Q: How does a binder hold a site that mixes greasy strands with a positively charged loop? The target is an ImmA/IrrE family metallo-endopeptidase from a Peptococcaceae bacterium, and the starting design is an 83-residue minibinder.

Target: MIQLHWAINRAFEVLEKYDLWDTYVGLRQLRMICDNQDVYYTTFPFRGRIRERYVRTSDDIKVLTVDRRALGDTAMHKHLIAHGLGHHFLHQGNHCHLHTLYLDKQEIEAEQFAAVLLVPPGVLRSEDSWTPKKIALRCRVPTNVAARRFRIMERVGM

Starting binder: MSLKEILKEIIKRVVKKAPLKLSDEEIDEIAEVVSKIVKSKISPDTIMVFMVHFINAFYEDNGNDEPSAEEIKDMVKKVFEEL

In silico complex, binder last:
Amino acid sequence: MIQLHWAINRAFEVLEKYDLWDTYVGLRQLRMICDNQDVYYTTFPFRGRIRERYVRTSDDIKVLTVDRRALGDTAMHKHLIAHGLGHHFLHQGNHCHLHTLYLDKQEIEAEQFAAVLLVPPGVLRSEDSWTPKKIALRCRVPTNVAARRFRIMERVGM
Amino acid sequence: MSLKEILKEIIKRVVKKAPLKLSDEEIDEIAEVVSKIVKSKISPDTIMVFMVHFINAFYEDNGNDEPSAEEIKDMVKKVFEEL
Repeated sequence: MIQLHWAINRAFEVLEKYDLWDTYVGLRQLRMICDNQDVYYTTFPFRGRIRERYVRTSDDIKVLTVDRRALGDTAMHKHLIAHGLGHHFLHQGNHCHLHTLYLDKQEIEAEQFAAVLLVPPGVLRSEDSWTPKKIALRCRVPTNVAARRFRIMERVGM
Repeated sequence: MSLKEILKEIIKRVVKKAPLKLSDEEIDEIAEVVSKIVKSKISPDTIMVFMVHFINAFYEDNGNDEPSAEEIKDMVKKVFEEL
């Protein structure tokens, strides 16, 4: 059971490292994390169902590629970057895919990481009453991310 | 000859060896992205990894004619060995 907390705890560590515990996490902050982690950010016109990929080579070149179709939707754009950073911080260079409801362990962990990174505990602590819809609007994240974050707050209290 | 133009030529050779259907625009895009990634470190292995990655990004769910990621890797490797 500890593994559900592992991804959450790693996101807490990242938020503290970059001094984001009680701030809005936008595209600028996510790109700063990429730069600091030496993760090259780029876009690509994916043709199929893939929306994002994270690749780490044996010579430690790290690339996060975001679907160009997502750039006009800030909430989705942030989600894709945060998901790829989840693989970066949790999975040590493994590839991932986002285009389907694939529920393997690594994808679940990356989604938990992303939800916490995009909706920091200090932001949630600023008010007493949250709903998934309010989280999505306040933090500019997709509704599924907000719903996941709400469930995490209920489960772990932050 | 620029790194991008070298990469485009390599991709064209891969397309000749395989049932890959990439447009000139798709080939240009792959070469552009890979050239930006590897401009400061020119390793054949790194170029191959990203070339395979972006070719596969166009093919991953396209049906029965689709070469697998491993088949794409083998095709790219053969072209690099001819260089």

A: It has to cover nonpolar surface while finding partners for the polar groups nearby. Here the binder's helices 2 and 3 lie across strands carrying the target's Phe44, Val55 and Val63, while acidic side chains meet the target's loop at Arg47 and Arg49. Structures and outcomes alike are inferred from a model's predictions, not measured. Each round makes substitutions in the template, the best design so far.

Q: The first round introduces His53Thr and Ala57Leu in helix 3. His53 hydrogen-bonds to target Arg53 and rests against target Val55, while Ala57 touches target Phe44 and Phe46. What happens to binding?

A: Predicted binding increases, and both substitutions enter the template. Thr53 only grazes the histidine's former partners. Leu57 keeps both aromatic contacts, and its backbone now hydrogen-bonds to that of target Arg47. Leucine may fill the space beside the rings better, though neither change is tested alone.

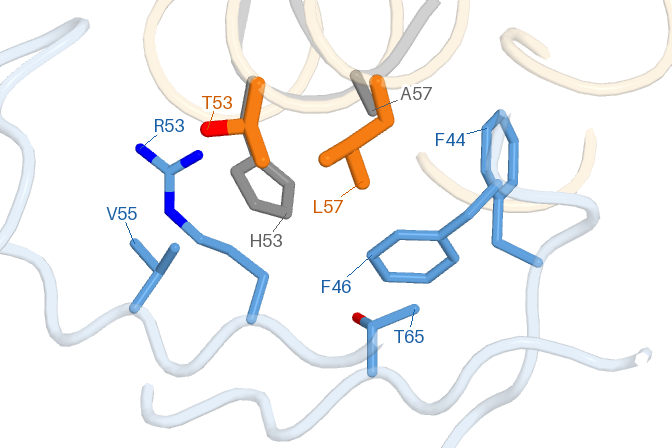
Ala57Leu and His53Thr near target Phe44, Phe46, Arg53 and Val55, with old side chains gray, new ones orange and target residues blue. In every panel, a dashed line is a polar contact in that particular model; the text counts only contacts that most of the models share.

Q: Ile37 in helix 2 lies against target Tyr40 and Val63, and binder Met48 has no lasting target contact. After Ile37Leu and Met48Val, does the binder attach better?

A: No, it is predicted to attach far less well, so the template stays. The variant cannot be placed reliably on the target. Leucine's different branching might spoil the fit, or valine might unsettle helix 3, but no contacts are available to decide.

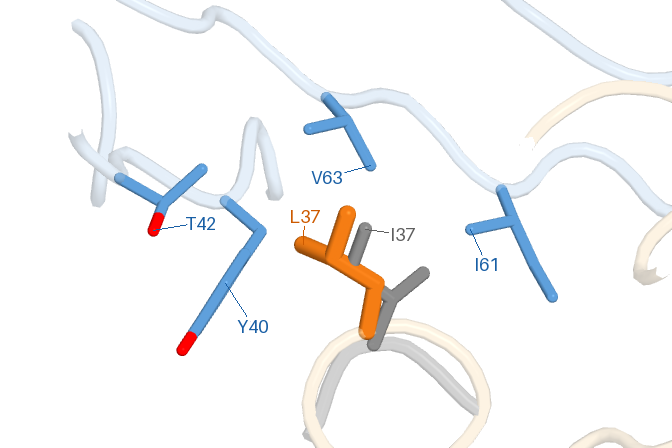
Ile37Leu laid onto the earlier pose, with target Tyr40, Thr42, Ile61 and Val63.

Q: Glu26 in helix 2 forms a salt bridge with target Arg47. How does binding shift, if at all, with Glu26Asp?

A: It shifts upward in the prediction, and Asp26 is carried forward. The same salt bridge remains. A shorter acid may hold the arginine with less loss of flexibility, although the contacts alone do not explain the gain.

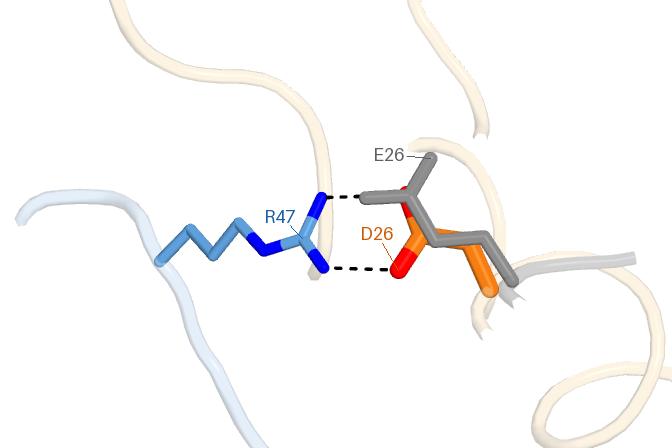
Glu26Asp beside target Arg47.

Q: Also in helix 2, Glu29 touches target Pro45 and pairs with target Arg68, while Lys36 brushes target Tyr40. Is Glu29Arg with Lys36Leu a gain in affinity?

A: No, predicted affinity falls sharply, and neither is kept. No dependable binding arrangement emerges. Putting a positive charge near target Arg68 could cause repulsion, but the loss of the binder's lysine may matter too.

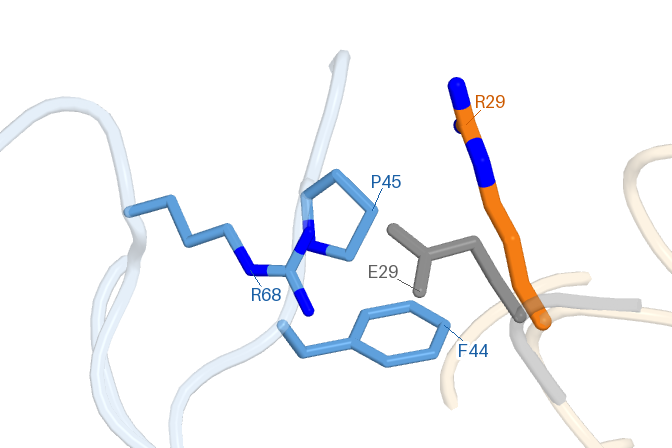
Glu29Arg with target Phe44, Pro45 and Arg68.

Q: In helix 3, Phe54 contacts target Phe44 and Thr65, and Phe58 contacts target Phe44, Pro45 and Arg47. After Phe54Tyr and Phe58Lys, does binding go down?

A: No, modelled binding goes up instead, and both join the template. Tyr54 keeps the ring's contacts and adds a hydrogen bond to target Thr65. Lys58 lies along target Phe44 and Arg47, hydrogen-bonds to the backbone of target Pro45, and has a backbone hydrogen bond to that arginine. The added bonds seem to outweigh both the neighboring positive charges and the loss of binder Glu29's salt bridge to target Arg68.

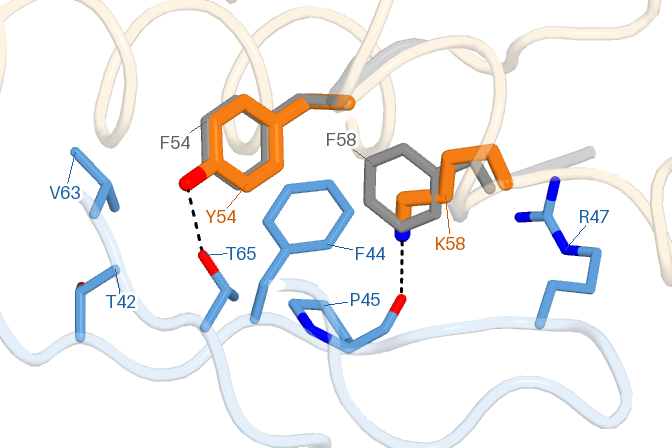
Phe58Lys and Phe54Tyr with target Phe44, Pro45, Arg47 and Thr65.

Q: Tyr59 in helix 3 only just reaches target Arg47. In which direction does Tyr59Leu move affinity?

A: Downward; predicted affinity drops a long way, and Tyr59 stays. Leu59 makes no consistent target contact. Binder Ile30 and Leu57 lose target Phe44, and Leu57 loses its backbone bond, although binder Glu25 and Glu29 gain salt bridges to target Arg47. The tyrosine may help position the helices from outside the main interface.

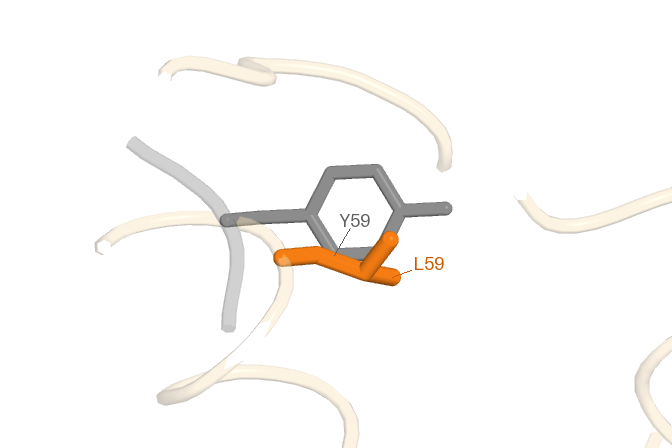
Tyr59Leu, with the old binder laid onto the new pose and no target residue close enough to draw.

Q: The next round introduces Ser43His in a binder loop, where the serine grazes target Asp59. What happens to binding?

A: Computed binding decreases greatly, and the template is unchanged. His43 brushes target Ile61 instead. Despite some new contacts, binder Asp26 loses its salt bridge, Thr46 its hydrogen bond to target Asp59, and Phe50 its contact with target Val55. In this template, the bulkier residue seems to disturb how the binder sits.

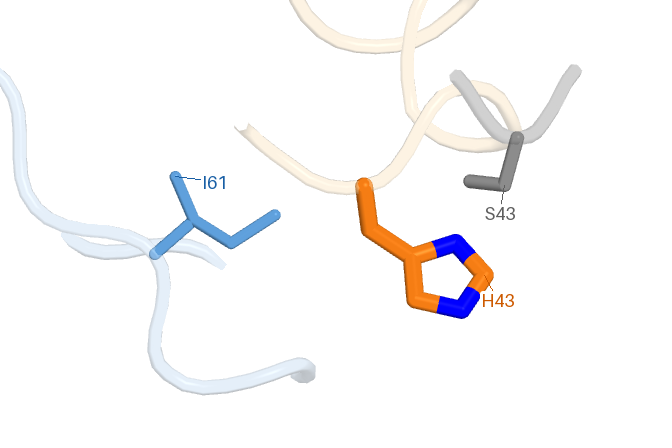
Ser43His near target Ile61, with the old binder laid onto the new pose.

Q: Val33 in helix 2 touches target Phe44, and Phe50 in helix 3 covers target Val55, Thr57, Ile61 and Val63. Does the binder attach better with Val33Trp and Phe50Trp?

A: No, it is expected to attach much less well, and both are dropped. Its position on the target becomes uncertain. Two tryptophans probably bring more bulk than these already occupied spaces can take, though either could be responsible.

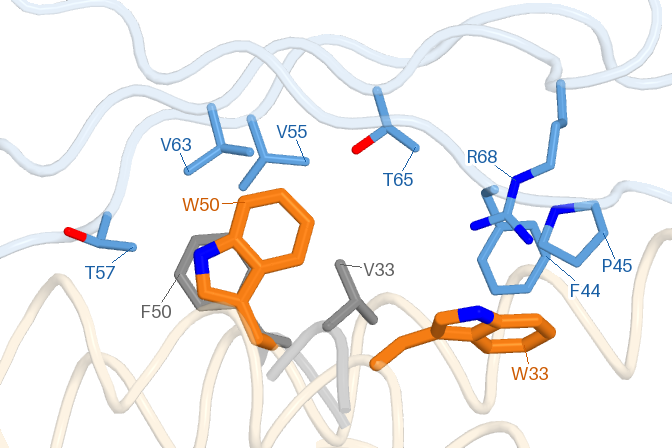
Phe50Trp and Val33Trp with target Phe44, Val55, Thr57 and Val63.

Q: Binder Leu57 now sits against target Phe44, Phe46 and Arg53, with its backbone bonded to target Arg47. Does Leu57Met shift binding?

A: It shifts predicted binding downward, so leucine remains. Methionine keeps all those contacts, which leaves the loss unexplained by them. Its more flexible, unbranched chain may fit the rings less snugly.

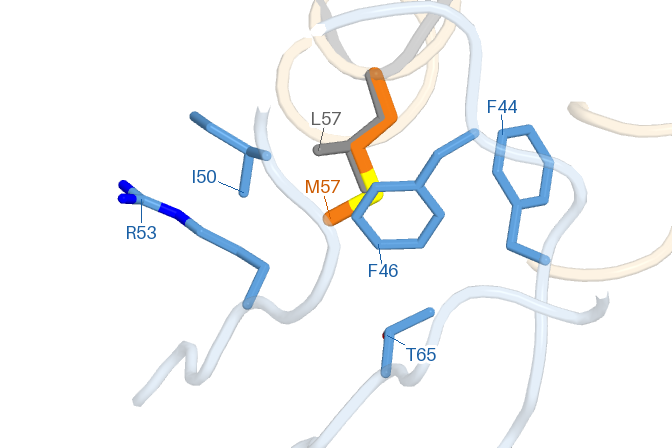
Leu57Met among target Phe44, Phe46, Ile50 and Arg53.

Q: Binder Glu29 still touches target Pro45. Binder Tyr54 contacts target Phe44 and hydrogen-bonds to target Thr65. Do Glu29Arg and Tyr54His together improve affinity?

A: No, they greatly reduce predicted affinity, and the template stands. The model finds no trustworthy placement. Histidine is smaller and may not reach as far as the tyrosine hydroxyl. Arg29 has now appeared in two losing pairs, making it suspect without isolating its effect.

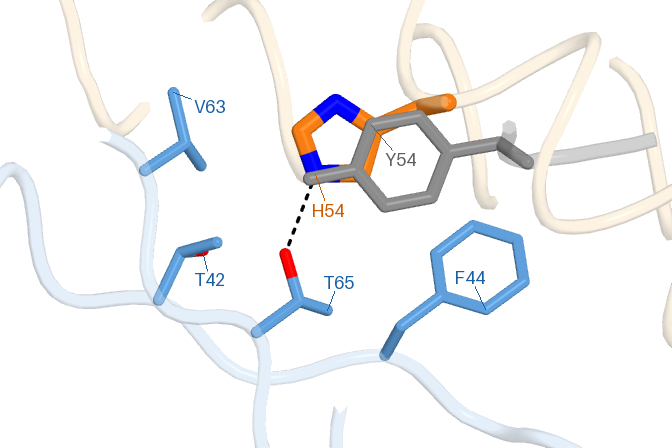
Tyr54His with target Thr42, Phe44, Val63 and Thr65.

Q: Val38 in helix 2 has no regular target contact, and binder Ser43 still grazes target Asp59. After Val38Met and Ser43His, does binding go down?

A: No, it is predicted to go up, and both enter the template. Met38 makes no lasting target contact, His43 lightly touches target Asp59, and binder Thr46 now also nestles against that aspartate. Since Ser43His alone does badly in the same template, Met38 makes the difference, perhaps by adjusting internal packing to accommodate the histidine. Whether Met38 would help alone is unknown.

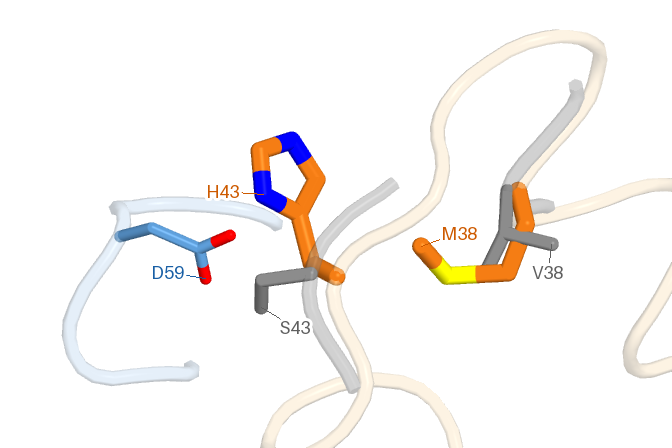
Ser43His and Val38Met with target Asp59.

Q: Binder Tyr54 retains its contacts with target Phe44 and Thr65, including the hydrogen bond. Which way does Tyr54Phe move affinity?

A: Downward, and steeply in the prediction, so tyrosine stays. Phe54 touches target Thr42, Phe44 and Thr65 but cannot make the hydrogen bond. The binder shifts, parting its Ile37 from target Val63 and its Thr46 from target Asp59. Only a hydroxyl is removed, which suggests that its bond helps align the whole interface.

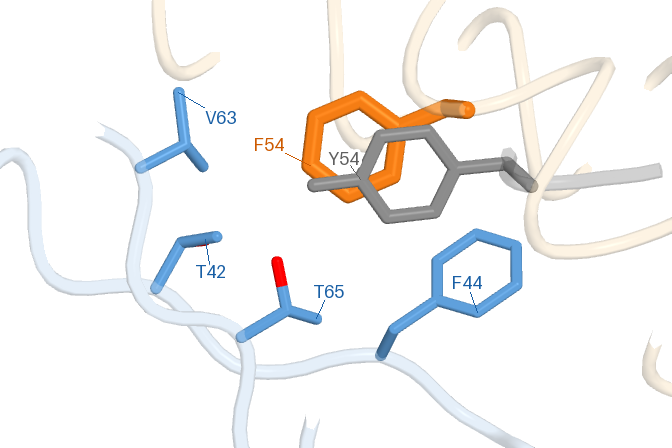
Tyr54Phe with target Thr42, Phe44, Val63 and Thr65.

Q: Glu60 in helix 3 forms a salt bridge with target Arg49 and touches target Ile50. Asn62, in the binder loop beyond, has no stable target partner. What happens with Glu60Gly and Asn62Ser?

A: Predicted binding stays about the same, and the template is retained. Neither new residue holds a target contact. The salt bridge appears dispensable, perhaps because water competes well for these charges.

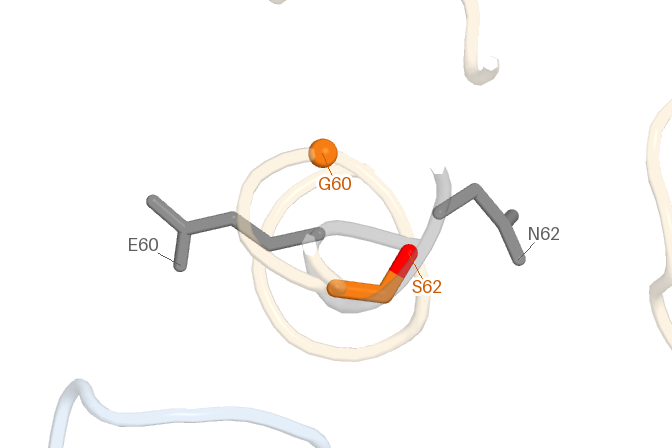
Glu60Gly and Asn62Ser, with the old binder laid onto the new pose and no target residue near enough to draw.

Q: Lys21, in a binder loop, makes a backbone hydrogen bond to target Arg47. Thr46 in helix 3 touches target Thr57 and hydrogen-bonds to target Asp59. Is attachment better after Lys21Asp and Thr46Ser?

A: No, modelled attachment is far weaker, and neither is adopted. Asp21 loses touch with the target, and Ser46 only skims target Ile61. The binder moves, gaining salt bridges but losing nonpolar contacts with target Phe44, Val55 and Val63. Threonine's methyl group may help orient its hydroxyl, though the loop substitution could also drive the loss.

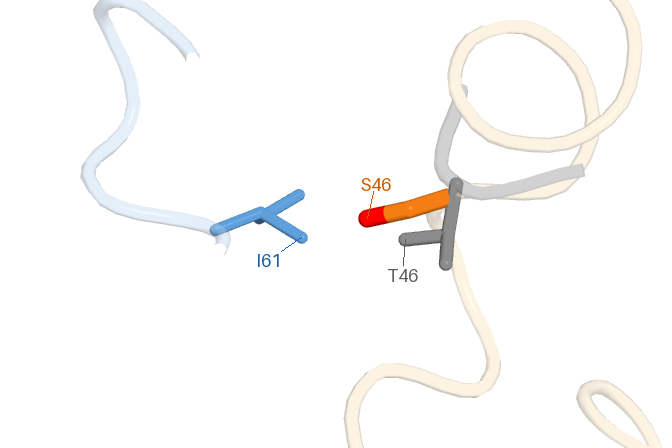
Thr46Ser near target Ile61, with the old binder laid onto the new pose.

Q: Binder Glu29 rests on target Pro45. Binder Lys58 touches target Phe44 and has backbone-mediated hydrogen bonds with target Pro45 and Arg47. How does binding shift with Glu29Gln and Lys58His?

A: It shifts far downward in the model, leaving the template as it is. Gln29 keeps the proline contact, but His58 finds no steady partner. The binder repositions, and its Thr46 leaves target Asp59. Histidine may lack lysine's reach, although the two substitutions are not separated.

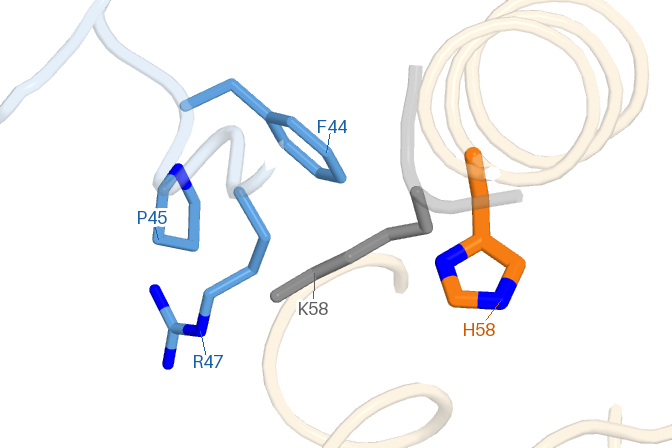
Lys58His with target Phe44, Pro45 and Arg47.

Q: Binder Ile37 contacts target Tyr40 and Val63, while Asp61, just past helix 3, brushes target Gly48. Is Ile37Met with Asp61Glu a gain in affinity?

A: No, computed affinity is much lower, and both are discarded. There is no reliable complex to inspect. Both replacements of Ile37 accompany large losses, hinting that its shape matters, but each comes with another substitution.

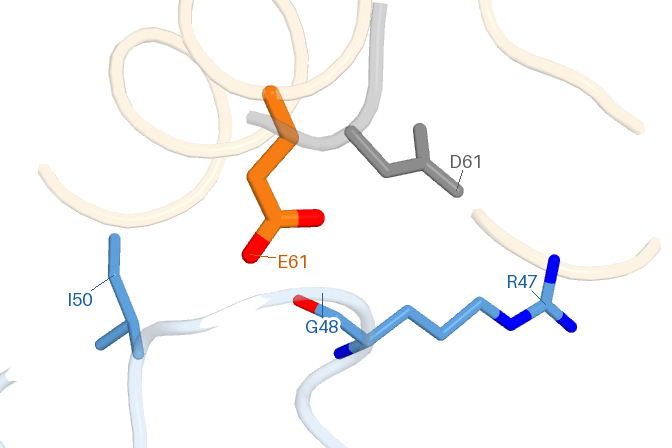
Asp61Glu with target Arg47, Gly48 and Ile50.

Q: Binder Asp26 pairs with target Arg47, and Lys41, in a binder loop, just reaches target Ile61. After Asp26Ala and Lys41Met, does binding go down?

A: Yes, predicted binding goes down heavily, and the template holds. The variant has no convincing position on the target. Alanine cannot form the salt bridge, a plausible cause, though Met41 may contribute.

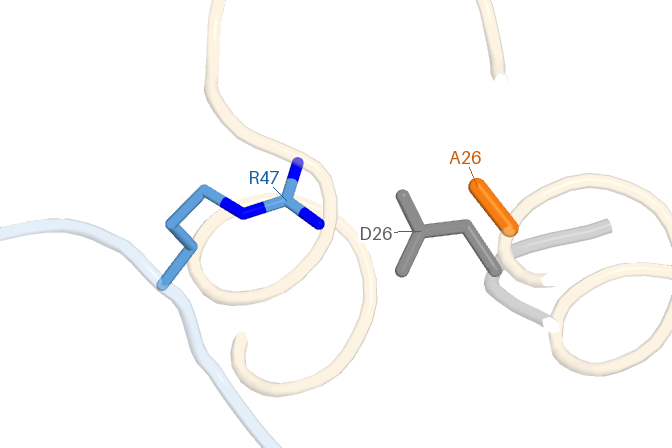
Asp26Ala laid onto the earlier pose, beside target Arg47.

Q: Which design comes out best overall?

A: The one carrying Glu26Asp, Val38Met, Ser43His, His53Thr, Phe54Tyr, Ala57Leu and Phe58Lys. Its interface is modelled with confidence, and it is predicted to bind far better than the starting design.

Final binder: MSLKEILKEIIKRVVKKAPLKLSDEDIDEIAEVVSKIMKSKIHPDTIMVFMVTYINLKYEDNGNDEPSAEEIKDMVKKVFEEL

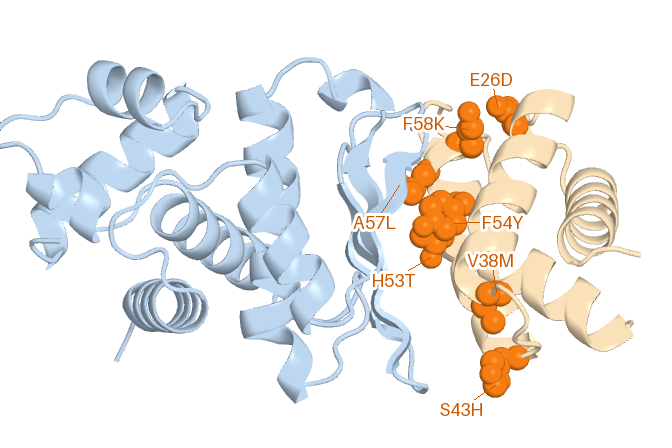
The final complex, with the target pale blue, the binder pale orange and side chains that differ from the start as orange spheres.

Q: What does this target want from a binder?

A: The predictions favor a closely fitted nonpolar center. Binder Ile30 and Val33 meet target Phe44, binder Ile37 meets target Tyr40 and Val63, and binder Phe50 covers the patch around target Val55. At binder position 57, leucine suits the target's two phenylalanines better than methionine does.

Around that center they favor well-placed polar groups. Single substitutions support binder Tyr54, whose hydroxyl reaches target Thr65, and the short acid Asp26 opposite target Arg47. Paired substitutions give weaker support to binder Thr46 beside target Asp59 and to the long Lys58 reaching the backbone of target Pro45.

They disfavor paired tryptophans at binder positions 33 and 50, and cast doubt on arginine at 29. Extra salt bridges do not appear to make up for lost packing, and the one from binder Glu60 seems optional. Binder positions 38, 43 and 59 also need care despite scarcely meeting the target: the predictions favor keeping Tyr59, and accept His43 only alongside Met38.